The starting design is a 68-residue helical minibinder that lays two of its helices across the strands and adjoining loops of its target, a eukaryotic C2 domain-containing protein. All the structures and binding outcomes described here come from computation, and none has been measured.

Target sequence: MDNLFGLLRIKIKRGINLAVRDVRSSDPYVVVKMGNQKLKTRVIKKDVNPEWNEYLTLSVSDANLPVKLTVYDHDRFSMDDKMGDAEFDIKPFLDALKMNLDSLPCGTVITRETPCRTNCLSEESKVTWQDNQVVQDLCLRLRNVECGEVELQLQWINIPGSKRL

Starting binder sequence: GIEKYIDFFKYFIKLNEPENKDEAERLYKQFIIILKQLEEFGYFSKEELEAIEEEVKEEYEKLLENYQ

Backbone model:
């Protein structure tokens, strides 16, 4: 019934022009959810253009589940405020992983996703072959907030003893 | 055996290159979550999970010695 496809390795690169929730700044961190899984980055203090460059790794058992992302402002003495949210589907990334790409030049673009009304992309997202792996770069426009974007990259880790994609 | 999952932990750490104890701890906790999911999907038994967790913890403790 259920099959674990592999591990989705998400590099949360940075926030871009994030909303201010403290007087002059924010202490942002990112929460990522997929199904019942929840992971978060460290908090970066007083920075609305934080550079986390932190990897969060999720198990993937259902390729149709979206990855949901929420940015929060950390407060030591009260509830953390939301600084927007976004989501993305991983099917284009997984479809690229199923291709036999061993002989492709570094930098080959496998496929592209274009911003539209139904996704959170702020710019074209490319799935590329780099350094003997498939990667996808995404920049997401945050919803339910006055401003902000999050830049991230997807990578894949095969599980020992499992069938490869 | 279970040794490939200990090697998997070492690879996971090497791939992510933690620079301090806080980063290493966050990665270790992520890996423990991954191990529990692997057991739920039948990659190994609960008994094997316990053995893997013990050996991964030992490797994690060795890793922490690099930070001081």
């Amino acid at each position: 019934m259920d099959n674990l496809f592999g591990l989705l390795r998400i590099k949360i690169k940075r926030g871009i022009n994030l909303a201010v929730r403290d007087v002059r700044s924010s202490d942002p961190y990112v929460v990522v959810k997929m199904g019942n899984q929840k992971l978060k980055t460290r908090v970066i203090k007083k920075d609305v253009n934080p550079e986390w460059n932190e990897y969060l790794t999720l198990s993937v058992s259902d390729a149709n589940l979206p990855v949901k992302l929420t940015v929060y402002d950390h407060d030591r003495f009260s509830m953390d405020d939301k600084m927007g949210d976004a989501e993305f589907d991983i099917k284009p990334f997984l479809d690229a992983l199923k291709m036999n790409l061993d002989s492709l030049p570094c930098g080959t673009v496998i496929t592209r996703e274009t911003p539209c009304r139904t996704n959170c992309l702020s710019e074209e997202s490319k799935v590329t072959w780099q350094d003997n792996q498939v990667v996808q770069d995404l920049c997401l426009r945050l919803r339910n907030v006055e401003c902000g974007e999050v830049e991230l990259q997807l990578q894949w880790i095969n599980i020992p003893g499992s069938k490869r994609l | 055996g279970i040794e490939k999952y200990i090697d998997f932990f070492k690879y996971f750490i090497k791939l992510n290159e933690p620079e301090n104890k806080d980063e290493a701890e966050r990665l270790y906790k992520q890996f423990i979550i991954i191990l529990k999911q692997l057991e739920e999907f039948g990659y190994f038994s609960k008994e094997e999970l316990e053995a893997i967790e013990e050996e991964v913890k030992e490797e994690y403790e060795k890793l922490l010695e690099n930070y001081q």

Along the binder's first helix, Lys4, Phe8, Phe12 and Leu15 cover a largely nonpolar patch around target Leu7, Ile157 and Pro160, while binder Asn16 hydrogen-bonds to target Arg9. The second helix begins its contacts with polar groups: Arg26 forms a salt bridge with target Glu54, and Gln30 hydrogen-bonds to the target backbone. Further along, binder Ile34, Leu38, Phe41 and the loop residue Tyr43 settle around target Leu4, Leu7 and Ile159. Each candidate is made from the best design so far, called the template, and is judged against it.

What happens when the binder's Phe8 is enlarged by Phe8Trp? The candidate is strongly disfavored by the calculation. Phe8, on the first helix, rests against target Leu7, Ile157 and Pro160, and with tryptophan there the binder has no reliable placement. Both residues are aromatic, so the likely difficulty is the size or shape of the double ring.

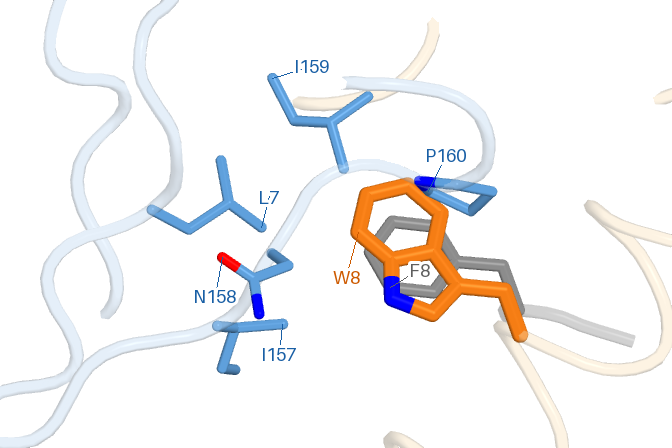
Phe8Trp beside target Leu7, Ile157 and Pro160, with the old side chain in gray, the new one in orange and target residues in blue. The close-ups each come from a single predicted structure, whose polar contacts are dashed; the text counts only contacts that most of the models share.

How does the binder fare with Phe12Ile/Arg26Tyr/Ile34Asn/Tyr43His? It is predicted to bind much more weakly. In the template, Phe12 touches target Thr57 and Ile157, Arg26 pairs with target Glu54, Ile34 meets target Leu7 and Thr57, and Tyr43 lies on target Leu4 and Ile159. The candidate's own contacts are uncertain. Losing a charge pair and making a nonpolar contact polar could both hurt, but the four changes cannot be separated.

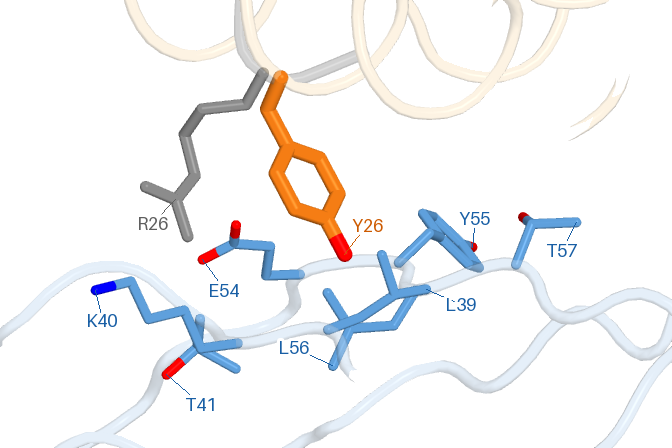
Arg26Tyr near target Lys40, Thr41 and Glu54, with the candidate laid onto the template's pose.

Can a shorter side chain serve on the first helix, as in Leu15Val? By the model, this candidate is less likely to bind. Binder Leu15 leans on target Arg9 and Ile157, and its backbone hydrogen-bonds to that arginine. No dependable pose emerges with valine, which may fall short of these partners and is also less suited to a helix.

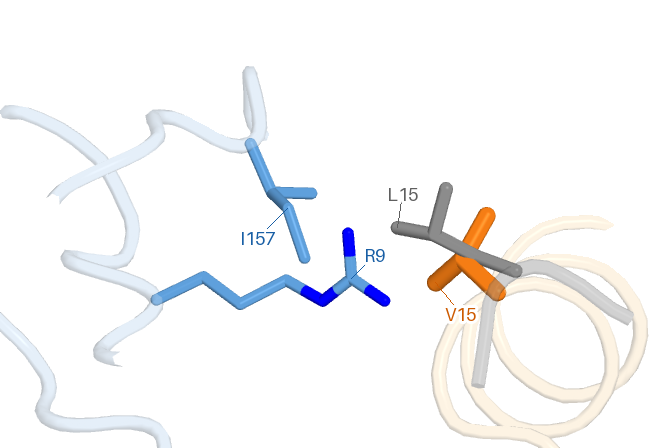
Leu15Val next to target Arg9 and Ile157.

What does Ile34Tyr do in the middle of the second helix? The calculation disfavors it. Binder Ile34 sits against target Leu7 and Thr57, whereas the tyrosine version cannot be placed with confidence. A plausible reading is that a long ring with a polar tip fits poorly where the helix lies close to the target's strands.

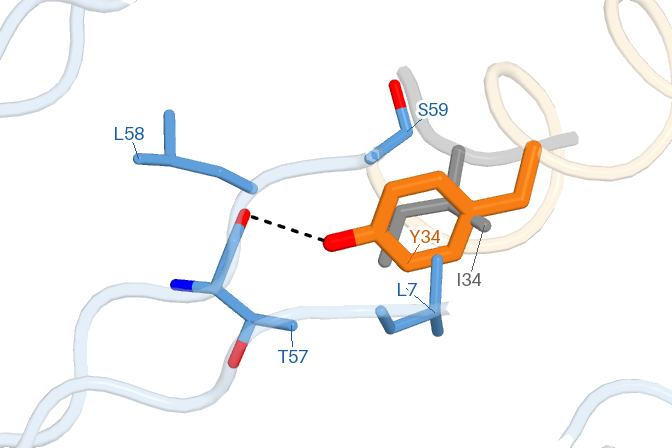
Ile34Tyr among target Leu7, Thr57, Leu58 and Ser59.

What follows from Tyr5Arg/Leu15Ile/Gln37His/Phe41Leu, spread over both helices? Predicted binding is far weaker. Binder Tyr5 only grazes target Pro160, but the others are well engaged: Leu15 with target Arg9 and Ile157, Gln37 with target Ser59 and the target's own Gln37, and Phe41 with target Asp2, Asn3, Leu4 and Ser61. With no trustworthy structure for the candidate, the loss cannot be assigned to one change.

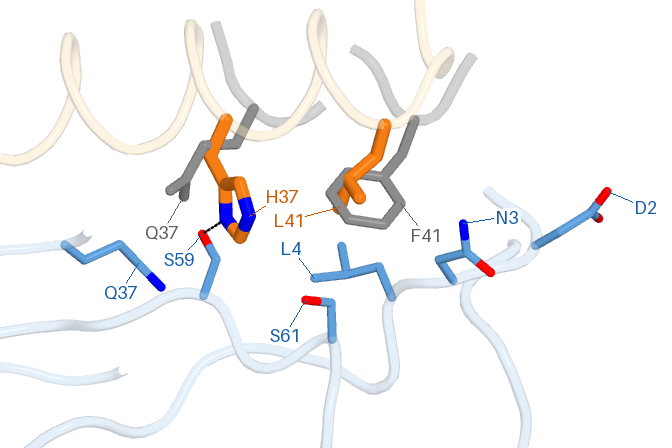
Phe41Leu and Gln37His with target Asp2, Asn3, Leu4, Gln37, Ser59 and Ser61.

Does reversing a charge in a binder loop, with Glu19Lys, make a difference? This candidate is predicted to bind more tightly, and it becomes the template. Neither the glutamate nor the lysine keeps a lasting contact with the target, so contacts do not explain the gain. Longer-range electrostatics or an effect on the loop itself is possible.

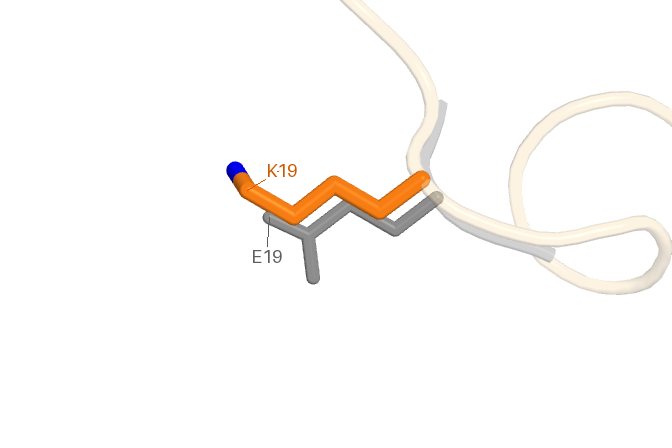
Glu19Lys, with no target residue near enough to be drawn.

With Lys19 in place, how does Leu15Gln/Arg26Lys/Ile34Ser/Leu38Lys compare? The model finds it much less likely to bind. Three aliphatic binder residues turn polar: Leu15 by target Ile157, Ile34 by target Leu7, and Leu38 by target Leu4 and Ile159. Lysine keeps the charge of Arg26 but may not reproduce its hydrogen bonds to the backbone of target Lys40 and Thr41. Any of these could contribute, and the new pose is too uncertain to tell which.

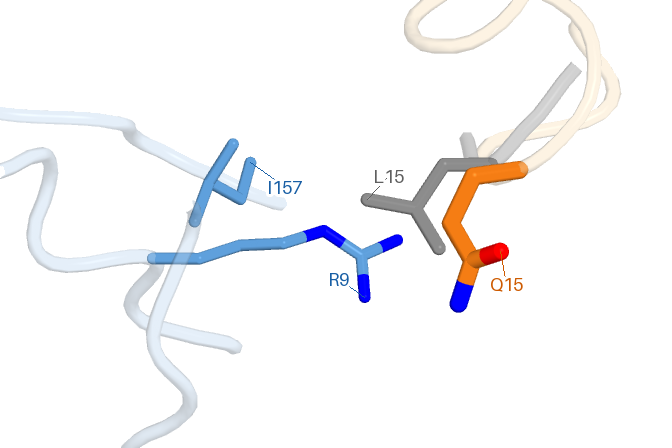
Leu15Gln near target Arg9 and Ile157, with the candidate superimposed on the template's pose.

What about Phe8Tyr/Ile34Thr/Gln37Asn/Phe41Leu, in which each residue gives way to a chemical relative? The combination is heavily disfavored by the calculation. It puts hydroxyls at binder positions 8 and 34, both of which face target Leu7, shortens the amide that reaches target Ser59, and removes the ring beside target Leu4. No clear binding mode remains. Modest changes may add up, although their individual shares are unknown.

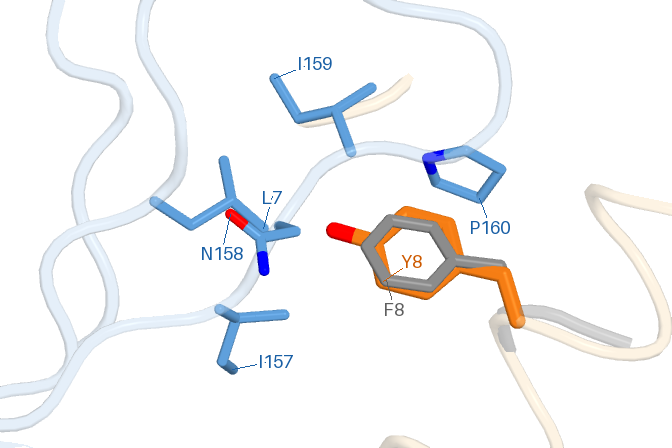
Phe8Tyr near target Leu7, Ile157 and Pro160, with the candidate laid onto the template's pose.

What comes of Leu27Tyr on the second helix? The binder is predicted to bind much more tightly, and Tyr27 joins Lys19 in the template. Leu27 has no persistent partner on the target, while the tyrosine lies against target Tyr55 and hydrogen-bonds to its backbone. Binder Gln37 also regains a hydrogen bond to target Gln37. The gain probably comes from giving an idle position both a broad ring and a polar group that can reach the strand.

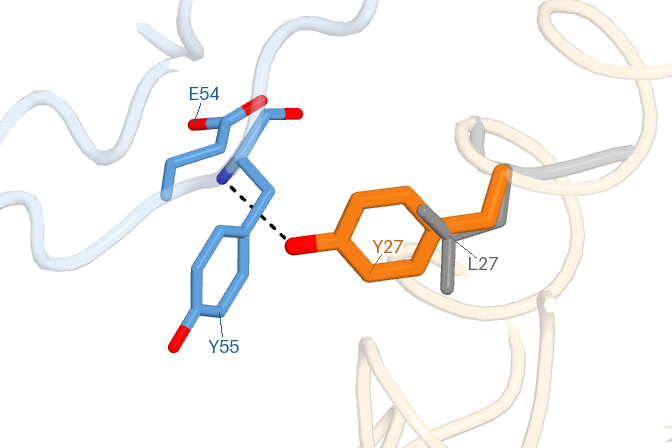
Leu27Tyr beside target Glu54 and Tyr55.

How does this template respond to Lys4Tyr/Tyr5Leu/Gln30Tyr/Phe41Val? Binding becomes far less likely, by the model. Binder Lys4 and, faintly, Tyr5 touch target Pro160, and Phe41 covers target Asn3, Leu4 and Ser61. Binder Gln30 meets target Leu39 and hydrogen-bonds to the backbone of target Tyr55 and Thr57, a double role for its amide that tyrosine would struggle to copy. That is only one possible cause, since the changes come together and leave the pose unresolved.

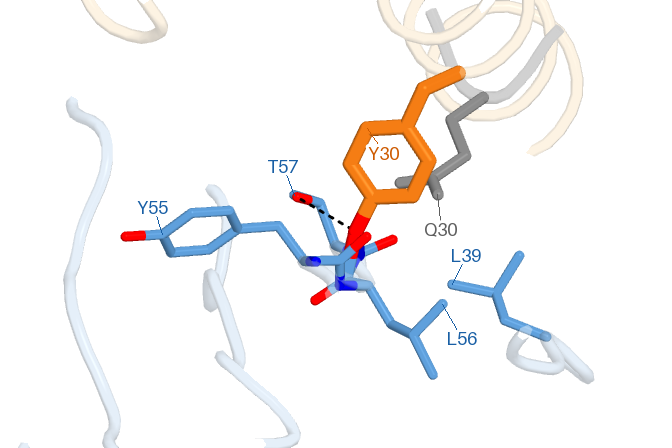
Gln30Tyr among target Leu39, Tyr55, Leu56 and Thr57.

What if position 8 becomes small and polar, through Phe8Ser? The calculation strongly disfavors the change. Serine offers little to replace the phenyl ring against target Leu7, Ile157 and Pro160, and the model finds no convincing arrangement for the complex. Taken with the tryptophan result, this suggests a site that needs nonpolar surface of a particular size.

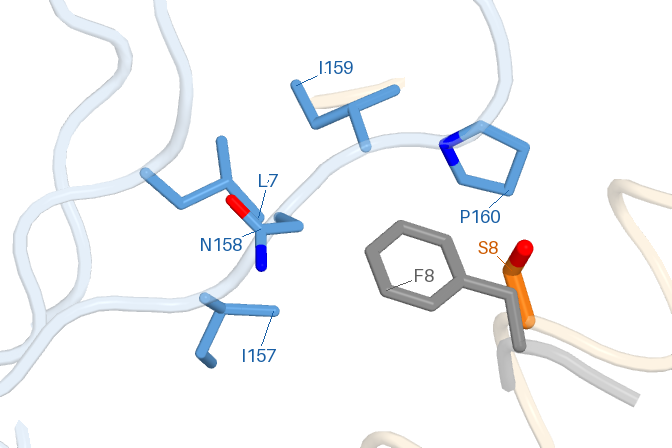
Phe8Ser with target Leu7 and Ile157 through Pro160.

What does Phe41Leu do on its own? It is predicted to bind more weakly. The binder's phenylalanine spans target Asn3, Leu4 and Ser61, but leucine reaches only Leu4, and binder Ile34 loses its contact with target Thr57. The flat ring seems to cover these loops better than a branched chain does. This change may therefore have contributed to the two earlier losses that included it.

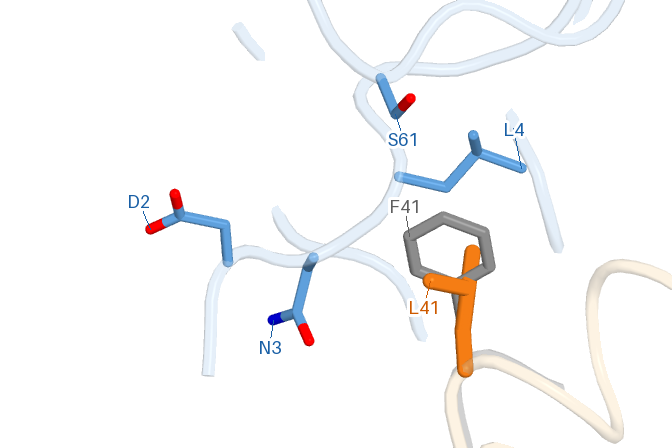
Phe41Leu beside target Asp2, Asn3, Leu4 and Ser61.

How does a negative charge on the first helix, from Phe8Glu, play out? Much weaker binding is predicted. The glutamate forms a salt bridge with target Arg9, and binder Leu15 and Asn16 pick up contacts around target Tyr55 and Arg42. However, the ring's packing on target Leu7, Ile157 and Pro160 is gone, binder Lys4 leaves target Pro160, and binder Phe12 leaves target Thr57 and Ile157. The new interactions apparently cannot repay the loss of so much nonpolar contact.

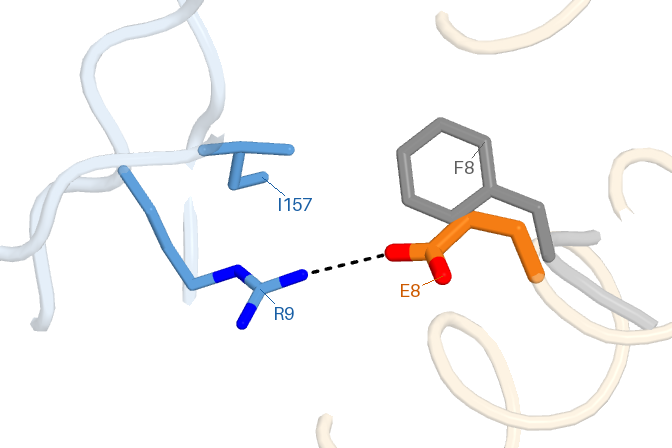
Phe8Glu near target Arg9 and Ile157, with the old binder laid onto the new pose.

Can an aliphatic residue take over position 27, as in Tyr27Ile? The model rates this candidate much less likely to bind. The packing and backbone hydrogen bond with target Tyr55 disappear, and isoleucine, like the original leucine, finds no stable partner. Binder Asn16 also loses touch with target Tyr55, though binder Gln30 gains contact with target Leu56. This supports the inference that tyrosine's reach and hydrogen bonding matter more here than hydrophobicity alone.

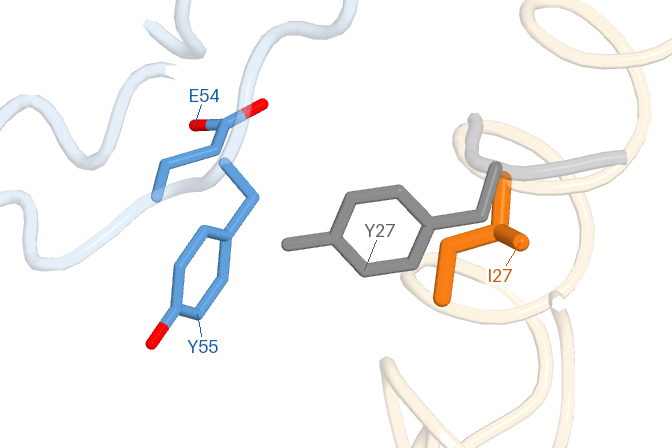
Tyr27Ile next to target Glu54 and Tyr55.

What is the effect of Asn16Trp, near the end of the first helix? It is sharply disfavored by the calculation. The asparagine hydrogen-bonds to target Arg9 and touches target Tyr55, while tryptophan rests on both without that bond. Binder Phe8 gains contact with target Asn158, but binder Gln30 parts from target Leu39 and the bond between the two Gln37 residues breaks. The bulky ring may shift how the whole binder sits.

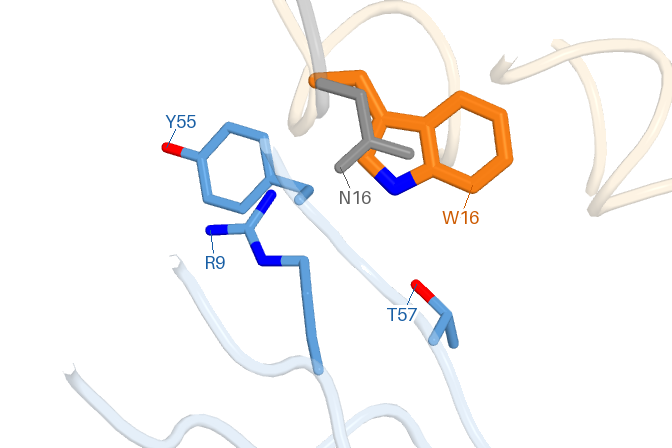
Asn16Trp with target Arg9, Tyr55 and Thr57.

Where does Lys4Gly/Phe8Ala/Arg26Glu/Gln37Glu leave the binder? It is predicted to bind far more weakly. Glycine and alanine strip away side chains that cover target Pro160 and its nonpolar neighbors. Glutamate at binder position 26 would face the like charge of target Glu54, and at position 37 it replaces an amide bonded to target Gln37 and Ser59. Each is a plausible cost, but the candidate has no settled pose and no change can be singled out.

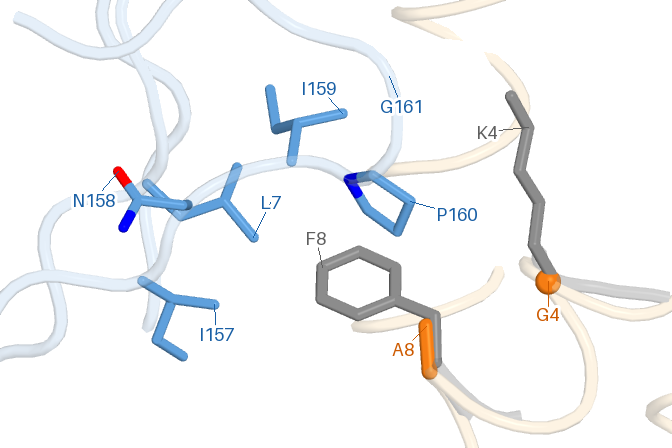
Phe8Ala and Lys4Gly near target Leu7, Ile157 and Pro160, with the candidate laid onto the template's pose.

Does adding a hydroxyl through Phe12Tyr alter the picture? Predicted binding is about the same, and the template keeps Phe12. On the first helix, tyrosine retains the contact with target Thr57 but loses the one with target Ile157. The position appears to tolerate a polar tip on its ring without profiting from it.

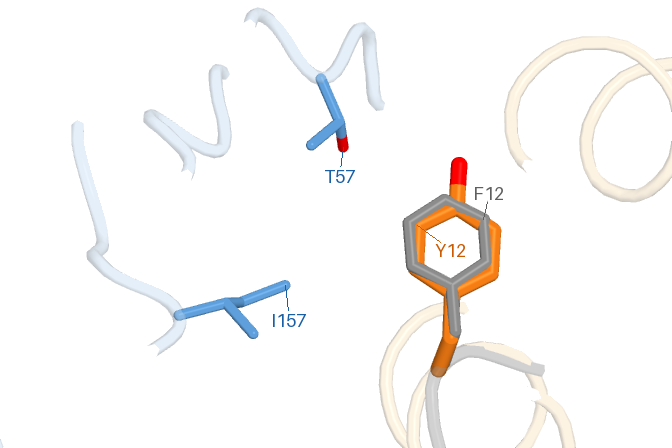
Phe12Tyr beside target Thr57 and Ile157.

How does Asn16Ala/Gln37Asn/Tyr43Phe/Leu63Phe compare with the template? It is favored by the calculation, and all four changes are kept. Binder Ala16 gives up the hydrogen bond to target Arg9 and only brushes that residue and target Tyr55. Binder Asn37 loses the bond to target Gln37 but still bonds to target Ser59 and now rests against it. In the binder's loop, Phe43 stays on target Leu4 and Ile159 without tyrosine's bond to target Ser162. Position 63, on the third helix, has no lasting target contact before or after. The contacts offer no clear reason for the gain, and the credit belongs to the set.

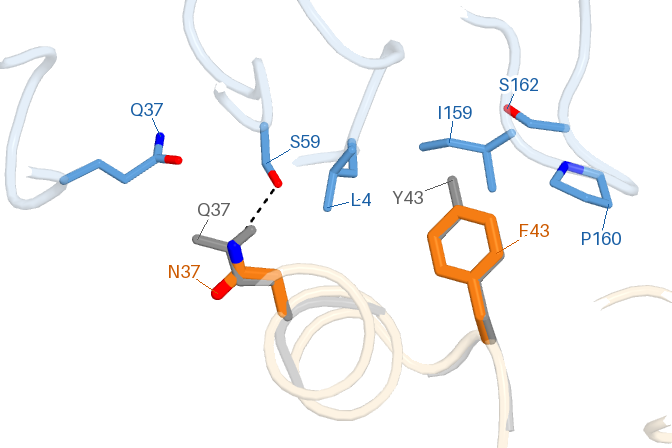
Tyr43Phe and Gln37Asn with target Leu4, Gln37, Ser59, Ile159 and Ser162.

This candidate is the best design overall. It carries Asn16Ala/Glu19Lys/Leu27Tyr/Gln37Asn/Tyr43Phe/Leu63Phe and is predicted to bind much more tightly than the starting design, with a confidently modelled interface.

Final binder sequence: GIEKYIDFFKYFIKLAEPKNKDEAERYYKQFIIILKNLEEFGFFSKEELEAIEEEVKEEYEKFLENYQ

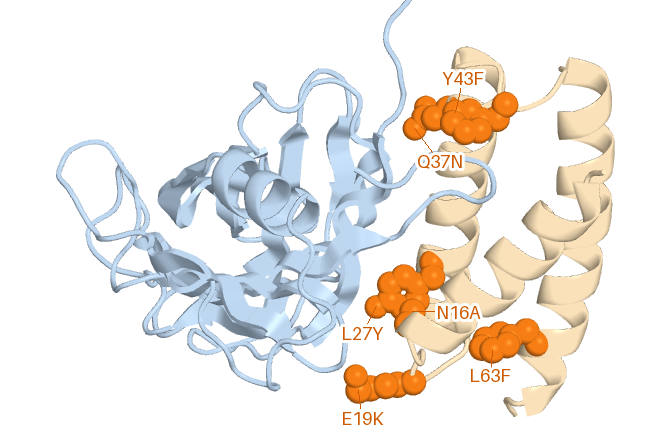
The whole final complex, with the target in pale blue, the binder in pale orange and the side chains that differ from the start as orange spheres.

Against this target, the predictions favor closely fitted nonpolar side chains over target Leu4, Leu7, Ile157, Ile159 and Pro160. On the binder, that means phenylalanine at 8 and 41, phenylalanine or tyrosine at 12, leucine at 15 and isoleucine at 34, with Leu38 and a ring at 43 completing the patch. Beside it, they favor groups that reach the target's backbone. Binder Tyr27, against target Tyr55, has the clearest support, while binder Arg26 and Gln30 keep their hydrogen bonds in the best design but are never changed alone. An amide at binder position 37 suits target Ser59, and lysine is preferred to glutamate at binder position 19 for reasons the contacts do not show. The calculations argue against a larger, small polar or acidic residue at 8, valine at 15, bulky rings at 16 or 34, and aliphatic replacements for the rings at 27 and 41.